A minibinder against a Leucobacter phage protein

The starting design was a helical minibinder of 87 residues, set against a helix and the neighbouring loops of a phage protein from Leucobacter. All structures here were computed, and every effect on binding is a prediction drawn from them rather than a measurement.

Target sequence, possibly a single domain of the protein: MDRYQFDPAEAAWIAYLLGEGHDAYAEVPDQDRPPRFIEVERTGGAPGLATDDAQMTFRCWAPSRAEADAYAAEIHRLVLLARELAGRHVTAKRTIGSPVYFPDEPTRGHRYQFTIRAKIRGRYPDTPAP

Starting binder: SEEKAAKELIKAFKKSSKSKKMRKVAKKAVKILENIKGIDWEEFKELARKNPNIYQIRGLVTLYKMGISIEIILDLFKKIIERMKKQ

Structure prediction before any mutation:
């Protein structure tokens, strides 16, 4: 078994959002999009010895601007309340940028985005799940 | 067998969706599920017939491609099934 040091932060956050009942993706689906969904992207940060201090941007899509605004506020709060992502402790969560309107230019799709930073514990590869 | 279960899943998705796009998602989901034990394929097939919306399954495909453990994916899959039952 080779070297795994930190799980991909995008995957950890997507797992959290799916577990909370939301549709989350690393890439916007080309086709057959749900009416509400969340793009999850790592936009910065660096790993330390025991934690990955990941900066994450979340883009919350909805059928209208008002709905996207409300959805982003809901998801922003949910993200700040997270204690565990896919079996990994998450700490030091803080907002880097509060939700702002960021429509998808080519499609005019409604979305709001926000950015947070959080520290995610690493683990060794092949560790049995709890 | 898991091969038989996978074929049943594909059939269930085809009956629950006429879209080529959704069939493509179903095929990806089957590839993930072929590597997972402990799935009640008959229960999943029934739920897929009643609720053709499988957007949540696309999320699991993403996690699989990103290397999240199969056990986590199984737990999430069970949560998704439970939500589909409440529909």
């Amino acid at each position: 078994m080779d070297r795994y040091q930190f799980d991909p932060a995008e995957a950890a956050w997507i797992a959290y959002l799916l577990g909370e009942g939301h549709d989350a993706y690393a890439e916007v689906p080309d086709q057959d999009r749900p009416p509400r969904f969340i793009e999850v992207e790592r936009t910065g940060g660096a790993p330390g010895l025991a934690t990955d201090d990941a900066q994450m941007t979340f883009r919350c899509w909805a059928p209208s601007r008002a709905e996207a605004d409300a959805y982003a506020a809901e998801i922003h709060r949910l993200v700040l309340l997270a204690r565990e992502l896919a079996g990994r402790h998450v700490t030091a969560k803080r907002t880097i940028g509060s939700p702002v309107y960021f429509p998808d230019e080519p499609t005019r799709g409604h979305r709001y985005q926000f950015t947070i930073r959080a520290k995610i514990r690493g683990r060794y590869p092949d560790t049995p799940a709890p | 067998s898991e091969e038989k279960a996978a074929k049943e899943l594909i059939k269930a998705f085809k009956k629950s969706s006429k879209s080529k796009k959704m069939r493509k998602v179903a095929k990806k989901a089957v590839k993930i599920l072929e590597n997972i034990k402990g799935i009640d394929w008959e229960e999943f097939k029934e739920l897929a017939r009643k609720n053709p919306n499988i957007y949540q399954i696309r999320g699991l495909v993403t996690l699989y491609k990103m290397g999240i453990s199969i056990e986590i994916i199984l737990d999430l899959f069970k949560k998704i099934i439970e939500r589909m039952k409440k529909q």

The binder's fourth helix supplied much of the interface. Leu63 lay against a hydrophobic patch formed by target Ala11, Ile14, Ala15 and Leu18, with Met66 beside it, while Tyr55 and Arg58 reached the loop around target Asp32, as did Met22 from the second helix. Ile68, in a binder loop, touched target Ala11. From the fifth helix, Ile72 met target Ala86, Leu76 met target Ala15, and Arg83 hydrogen-bonded to the end of the target helix. Each design was made from the incumbent, the best design up to that point, and compared with it.

Q56E/R58E weakened predicted binding. On the binder's fourth helix, Gln56 had grazed target Leu18 and Asp23, while Arg58 had rested on target Tyr25 and Pro29 and hydrogen-bonded to the backbone of Gln31 and Asp32. The variant could not be placed reliably. Glutamate cannot donate hydrogen bonds as arginine does, and two new negative charges probably suited this acidic surface poorly.

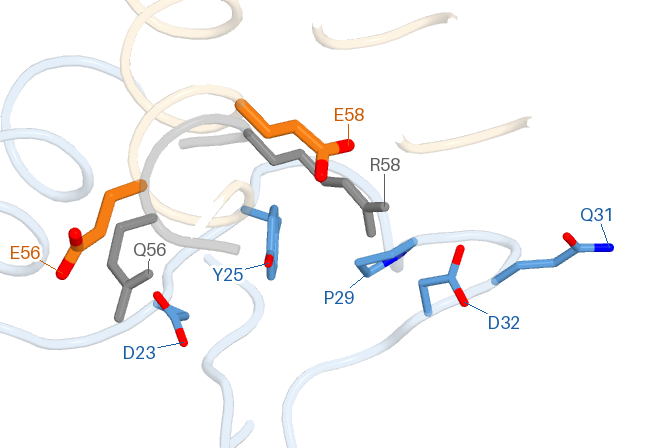
Q56E/R58E near target Asp23, Tyr25, Gln31 and Asp32, with old side chains in gray, new ones in orange and target residues in blue. Throughout, dashed lines are the polar contacts of just the one model drawn; some don't hold up in repeat predictions, and the text doesn't count them.

With K21M/E71D, predicted binding was essentially unchanged. Lys21, on the second helix, had only brushed target Gln31 and Asp32, and methionine made no lasting contact there. Neither acid at position 71, on the fifth helix, engaged the target. Both sites appeared peripheral, and the swaps were not kept.

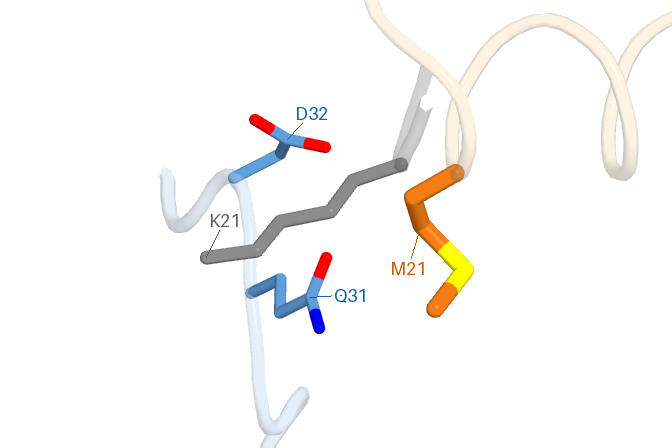
K21M beside target Gln31 and Asp32.

Predicted binding was far weaker after Y55E/M66R. Tyr55 had lain against target Arg33 and Pro34, and Met66 against target Glu10, Ala11 and Ala26. No dependable pose emerged. Putting charges at two packing positions of the fourth helix plausibly made both costly to bury, though the loss could not be divided between them.

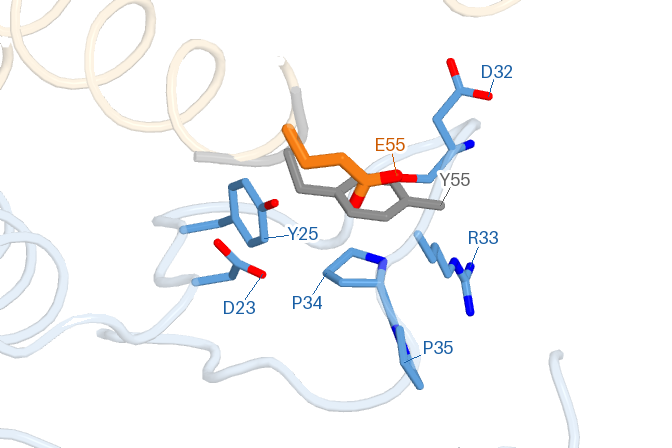
Y55E among target Asp23, Asp32, Arg33 and Pro34.

K21Q/Y55V gave weaker predicted binding. The new contacts were uncertain, but a short, branched valine would be unlikely to reach target Arg33 and Pro34 as the tyrosine ring had. Since Lys21 had hardly met the target, position 55 was the likelier cause.

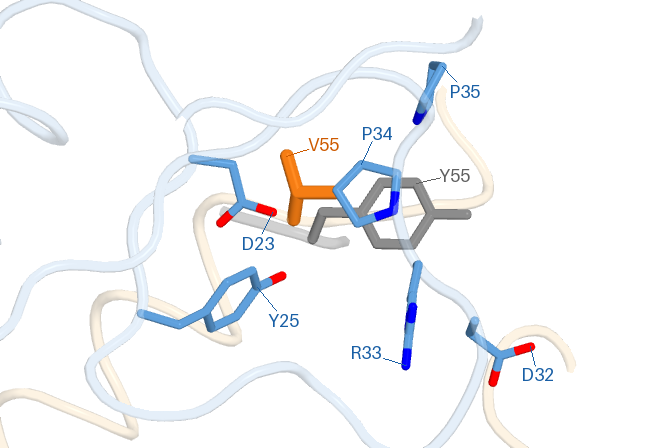
Y55V facing target Arg33 and Pro34, with Asp23 and Tyr25 nearby.

The design carrying R58F/T62N was predicted to bind more weakly, and its placement was unresolved. Phenylalanine might still lean on target Tyr25 and Pro29, but it could not reproduce the hydrogen bonds from Arg58 to the target backbone. A turn along the fourth helix, Thr62 had lightly touched target Ala26, a small nonpolar partner to which asparagine may have offered less.

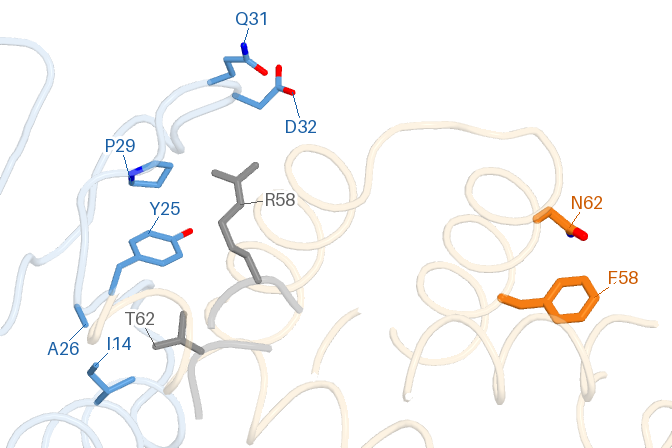
R58F/T62N laid onto the incumbent's pose, near target Tyr25, Ala26, Pro29 and Asp32.

L60F/R83E made predicted binding much weaker. Leu60, on the fourth helix, had just reached target Leu18. Arg83 had hydrogen-bonded to the backbone of target Leu18 and Gly19 and lain over Gly21. The end of a helix exposes carbonyl oxygens that favor a positive donor, so glutamate was probably a poor match. The bulkier Phe60 may also have interfered, but there was no trustworthy pose to inspect.

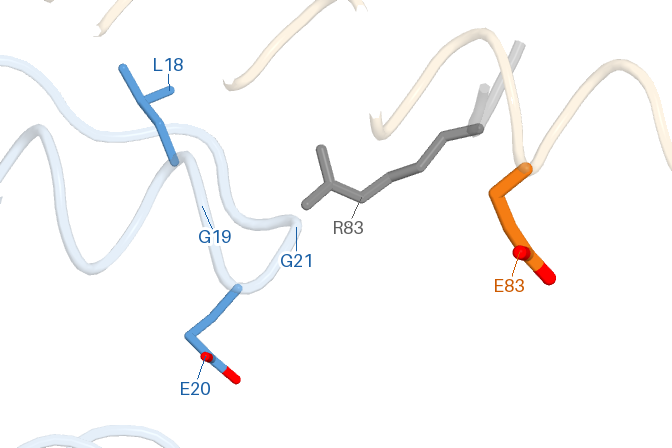
R83E superimposed on the incumbent's pose, beside target Leu18, Gly19, Glu20 and Gly21.

For Q56L/R83K, predicted binding was weaker, with no settled arrangement on the target. Lysine kept the charge at position 83 but lacked the reach and broad hydrogen-bonding head that arginine had presented to the backbone of target Leu18 and Gly19. Leucine at 56 removed a polar group near target Asp23. Either change could have contributed.

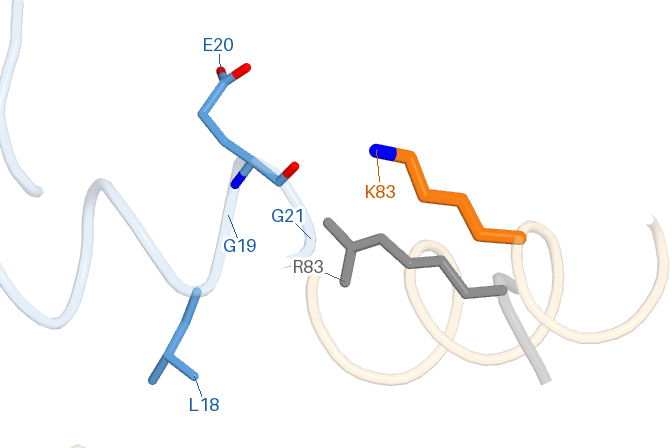
R83K laid onto the incumbent's pose, next to target Leu18 through Gly21.

R58W/L63Y led to weaker predicted binding. Leu63 had fitted among target Ala11, Ile14, Ala15 and Leu18, where a longer tyrosine with a polar tip might be hard to accommodate. Tryptophan, meanwhile, was unlikely to preserve the bonds from Arg58 to the backbone of target Gln31 and Asp32. Both readings were inferences, as the variant's position was unclear.

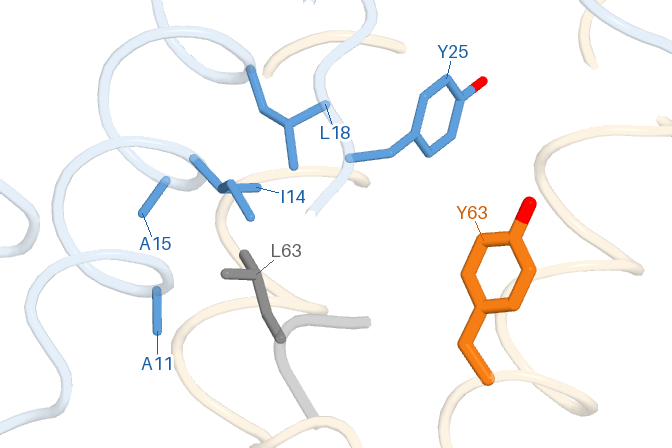
L63Y overlaid on the incumbent's pose, among target Ala11, Ile14, Ala15 and Leu18.

Far weaker predicted binding followed L60Q/I72S. Leu60 had skimmed target Leu18 and Ile72 had pressed against target Ala86, and the variant found no convincing fit. Two hydrophobic side chains had become polar, which may have cost packing within the binder as well as against the target.

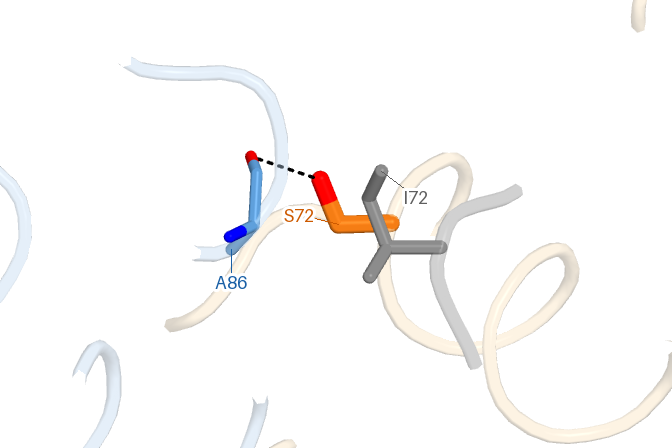
I72S opposite target Ala86.

K21Q/M66I came out weaker in predicted binding. The flexible Met66 had stretched across target Glu10, Ala11 and Ala26, whereas Lys21 had been marginal. Isoleucine is also hydrophobic, but it is shorter and branches near the backbone. Although its contacts could not be established, the result suggested that shape and reach mattered at position 66.

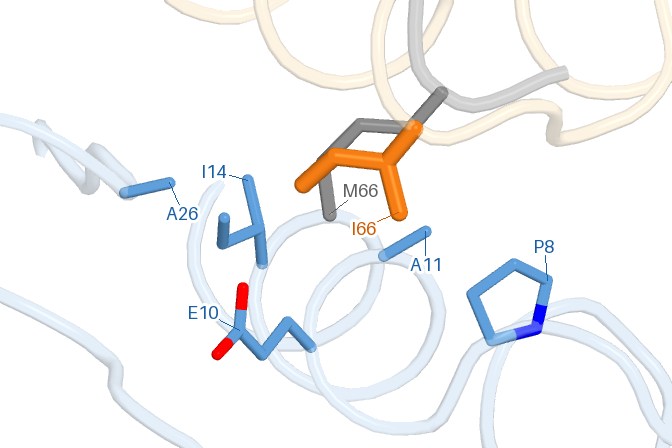
M66I near target Glu10, Ala11, Ile14 and Ala26.

With L60N/L76K, predicted binding became much weaker, and no reliable complex was obtained. Leu76 had covered target Ala15, and Leu60 had sat at the edge of target Leu18. An amide and a charged amine would both have to shed water to lie on this nonpolar face, probably with little in return.

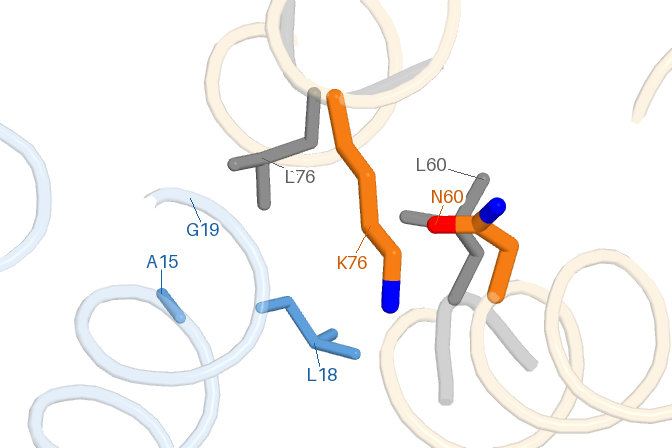
L60N/L76K laid onto the incumbent's pose, by target Ala15, Leu18 and Gly19.

Q56R/R83Y was predicted to bind more weakly than the incumbent. Arginine at 56 could in principle have paired with target Asp23, but the model was too uncertain to show it. Any such gain may have been outweighed by replacing Arg83, since tyrosine offered the backbone of target Leu18 and Gly19 only an uncharged hydroxyl.

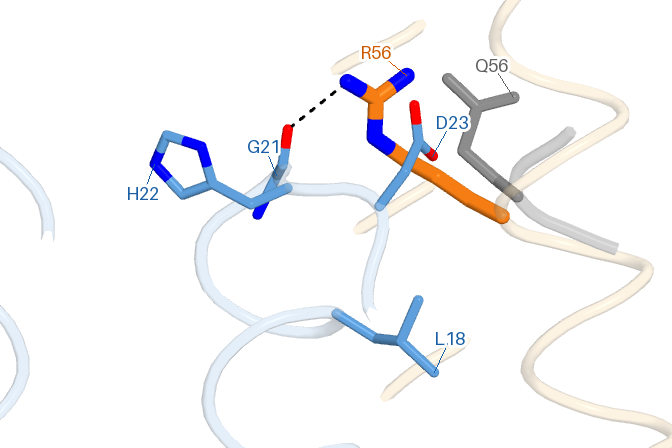
Q56R beside target Leu18, Gly21, His22 and Asp23.

L76I/K79R left predicted binding weaker. Both were conservative swaps on the fifth helix, where Leu76 had rested on target Ala15 and Lys79 had glanced off target Gly19. Isoleucine's branching may have fitted less well, but without a clear pose the contacts did not explain the loss. The starting design remained the incumbent.

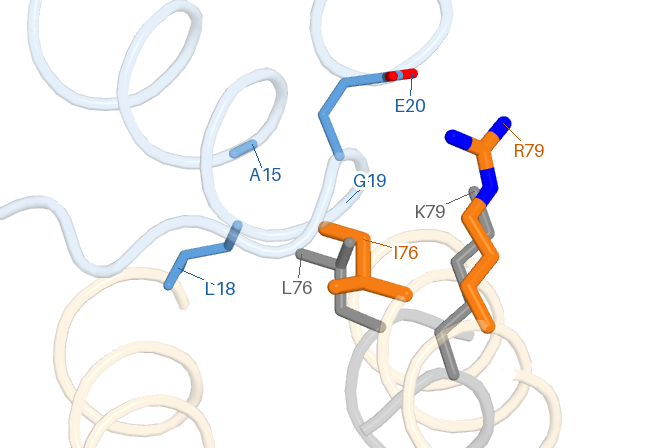
L76I/K79R alongside target Ala15, Leu18, Gly19 and Glu20.

W41S/I72T made predicted binding far stronger. Trp41, on the third helix, had made no steady contact, whereas Ser41 hydrogen-bonded to target Asp32. Thr72 lay against target Ala86 as isoleucine had. Elsewhere, Phe44 came to rest on target Asp32 and Gln56 gained a hydrogen bond to target Asp23, while Arg58 left target Tyr25. Removing the bulky tryptophan may have let the third helix settle against the target loop, with a small hydroxyl well suited to the aspartate. Neither swap was tested alone, however, so the gain belonged to the pair. Both were carried forward in the new incumbent.

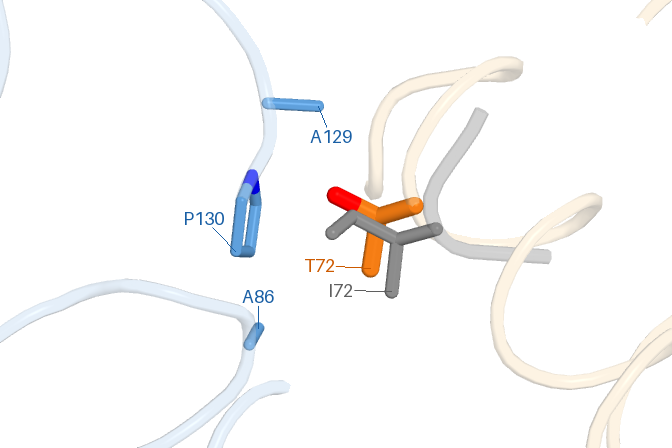
I72T with target Ala86, Ala129 and Pro130.

Predicted binding was stronger with K7E/Y55H. In the incumbent, Tyr55 had touched target Asp23, Arg33 and Pro34; the smaller histidine ring kept Asp23 and Pro34. Lys45 gained contact with target Asp32, and Arg83 lost its bond to the backbone of target Leu18. Position 7, on the first helix, had no steady target contact before or after. A compact polar ring may have fitted this site more comfortably, but the contacts gave no clear explanation, and an indirect effect of binder Glu7 remained possible. This design became the incumbent.

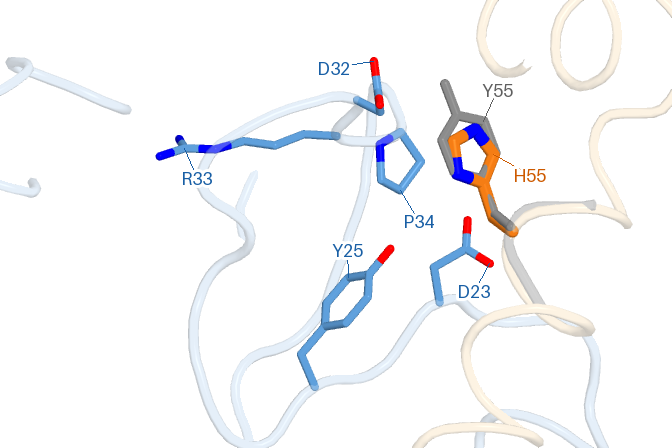
Y55H among target Asp23, Tyr25, Arg33 and Pro34.

L63Y/M66Y produced far weaker predicted binding. Leu63 had occupied the patch of target Ala11, Ile14, Ala15 and Leu18, and Met66 had covered target Glu10, Ala11 and Ile14. The variant had no credible placement. Two rigid rings with polar tips probably crowded the closely fitted helices, in keeping with the earlier loss in a design containing Tyr63.

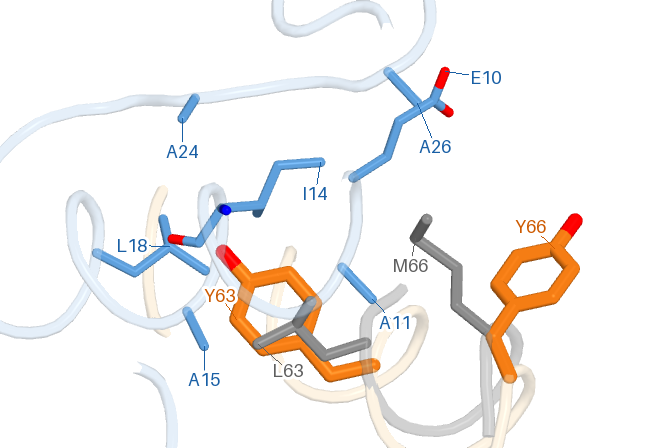
L63Y/M66Y laid onto the incumbent's pose, against target Glu10, Ala11, Ile14, Ala15 and Leu18.

After Q56K/I68A, predicted binding was weaker. Gln56 had lain against target Leu18 and Gly21 and bonded to target Asp23 through both backbone and side chain. Lys56 kept that packing, extended it to target His22 and Asp23, and traded those bonds for a salt bridge to Asp23 and a hydrogen bond to the backbone of Gly21. Ala68, however, lost the hold that Ile68 had on target Asp7 and Ala11, and His55 parted from target Asp23. The lost packing may have outweighed the salt bridge, though lysine was never judged alone. Neither swap was kept.

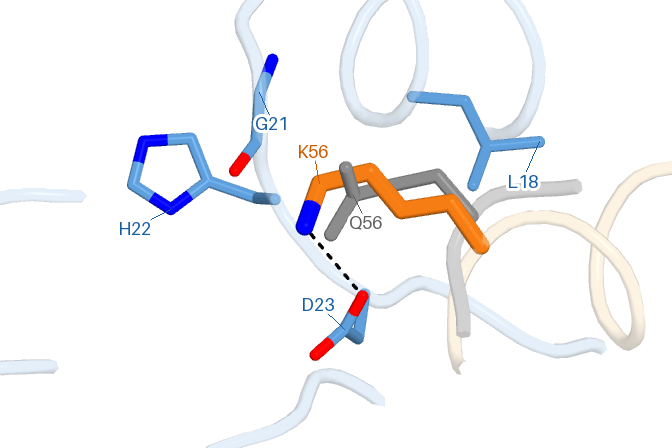
Q56K next to target Leu18, Gly21, His22 and Asp23.

The best design overall carried K7E/W41S/Y55H/I72T. Its predicted binding was far stronger than that of the start, and its interface was modelled with confidence.

Final binder: SEEKAAEELIKAFKKSSKSKKMRKVAKKAVKILENIKGIDSEEFKELARKNPNIHQIRGLVTLYKMGISIETILDLFKKIIERMKKQ

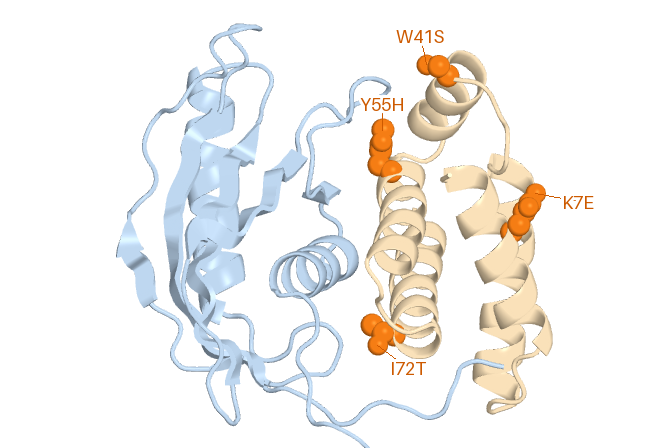
The whole final complex, with the target in pale blue, the binder in pale orange and the side chains changed by K7E/W41S/Y55H/I72T as orange spheres.

Taken together, the predictions favored nonaromatic, hydrophobic side chains against the target helix: Leu63 at the centre of the patch from Ala11 to Leu18, surrounded by Leu60, Met66, Ile68 and Leu76. Threonine sufficed opposite target Ala86. At the end of that helix, they favored Arg83 as a donor to the backbone of target Gly19, with Lys79 alongside.

Around the target's aspartates, they favored uncharged polar partners: Gln56 bonding to Asp23, a compact ring at 55 against Asp23 and Pro34, and a small hydroxyl at 41 bonding to Asp32, supported by binder Phe44 and Lys45. Arg58 was retained, and every design replacing it was predicted to bind more weakly, but it was not among the final interface contacts.

The predictions disfavored designs with glutamate at 55, 56, 58 or 83, with charged, polar or bulky aromatic residues on the patch around Leu63, or with a shortened side chain at 68. Even isoleucine at 66 or 76 accompanied weaker predicted binding. Because the swaps all came in pairs, each preference at a single position remains an inference.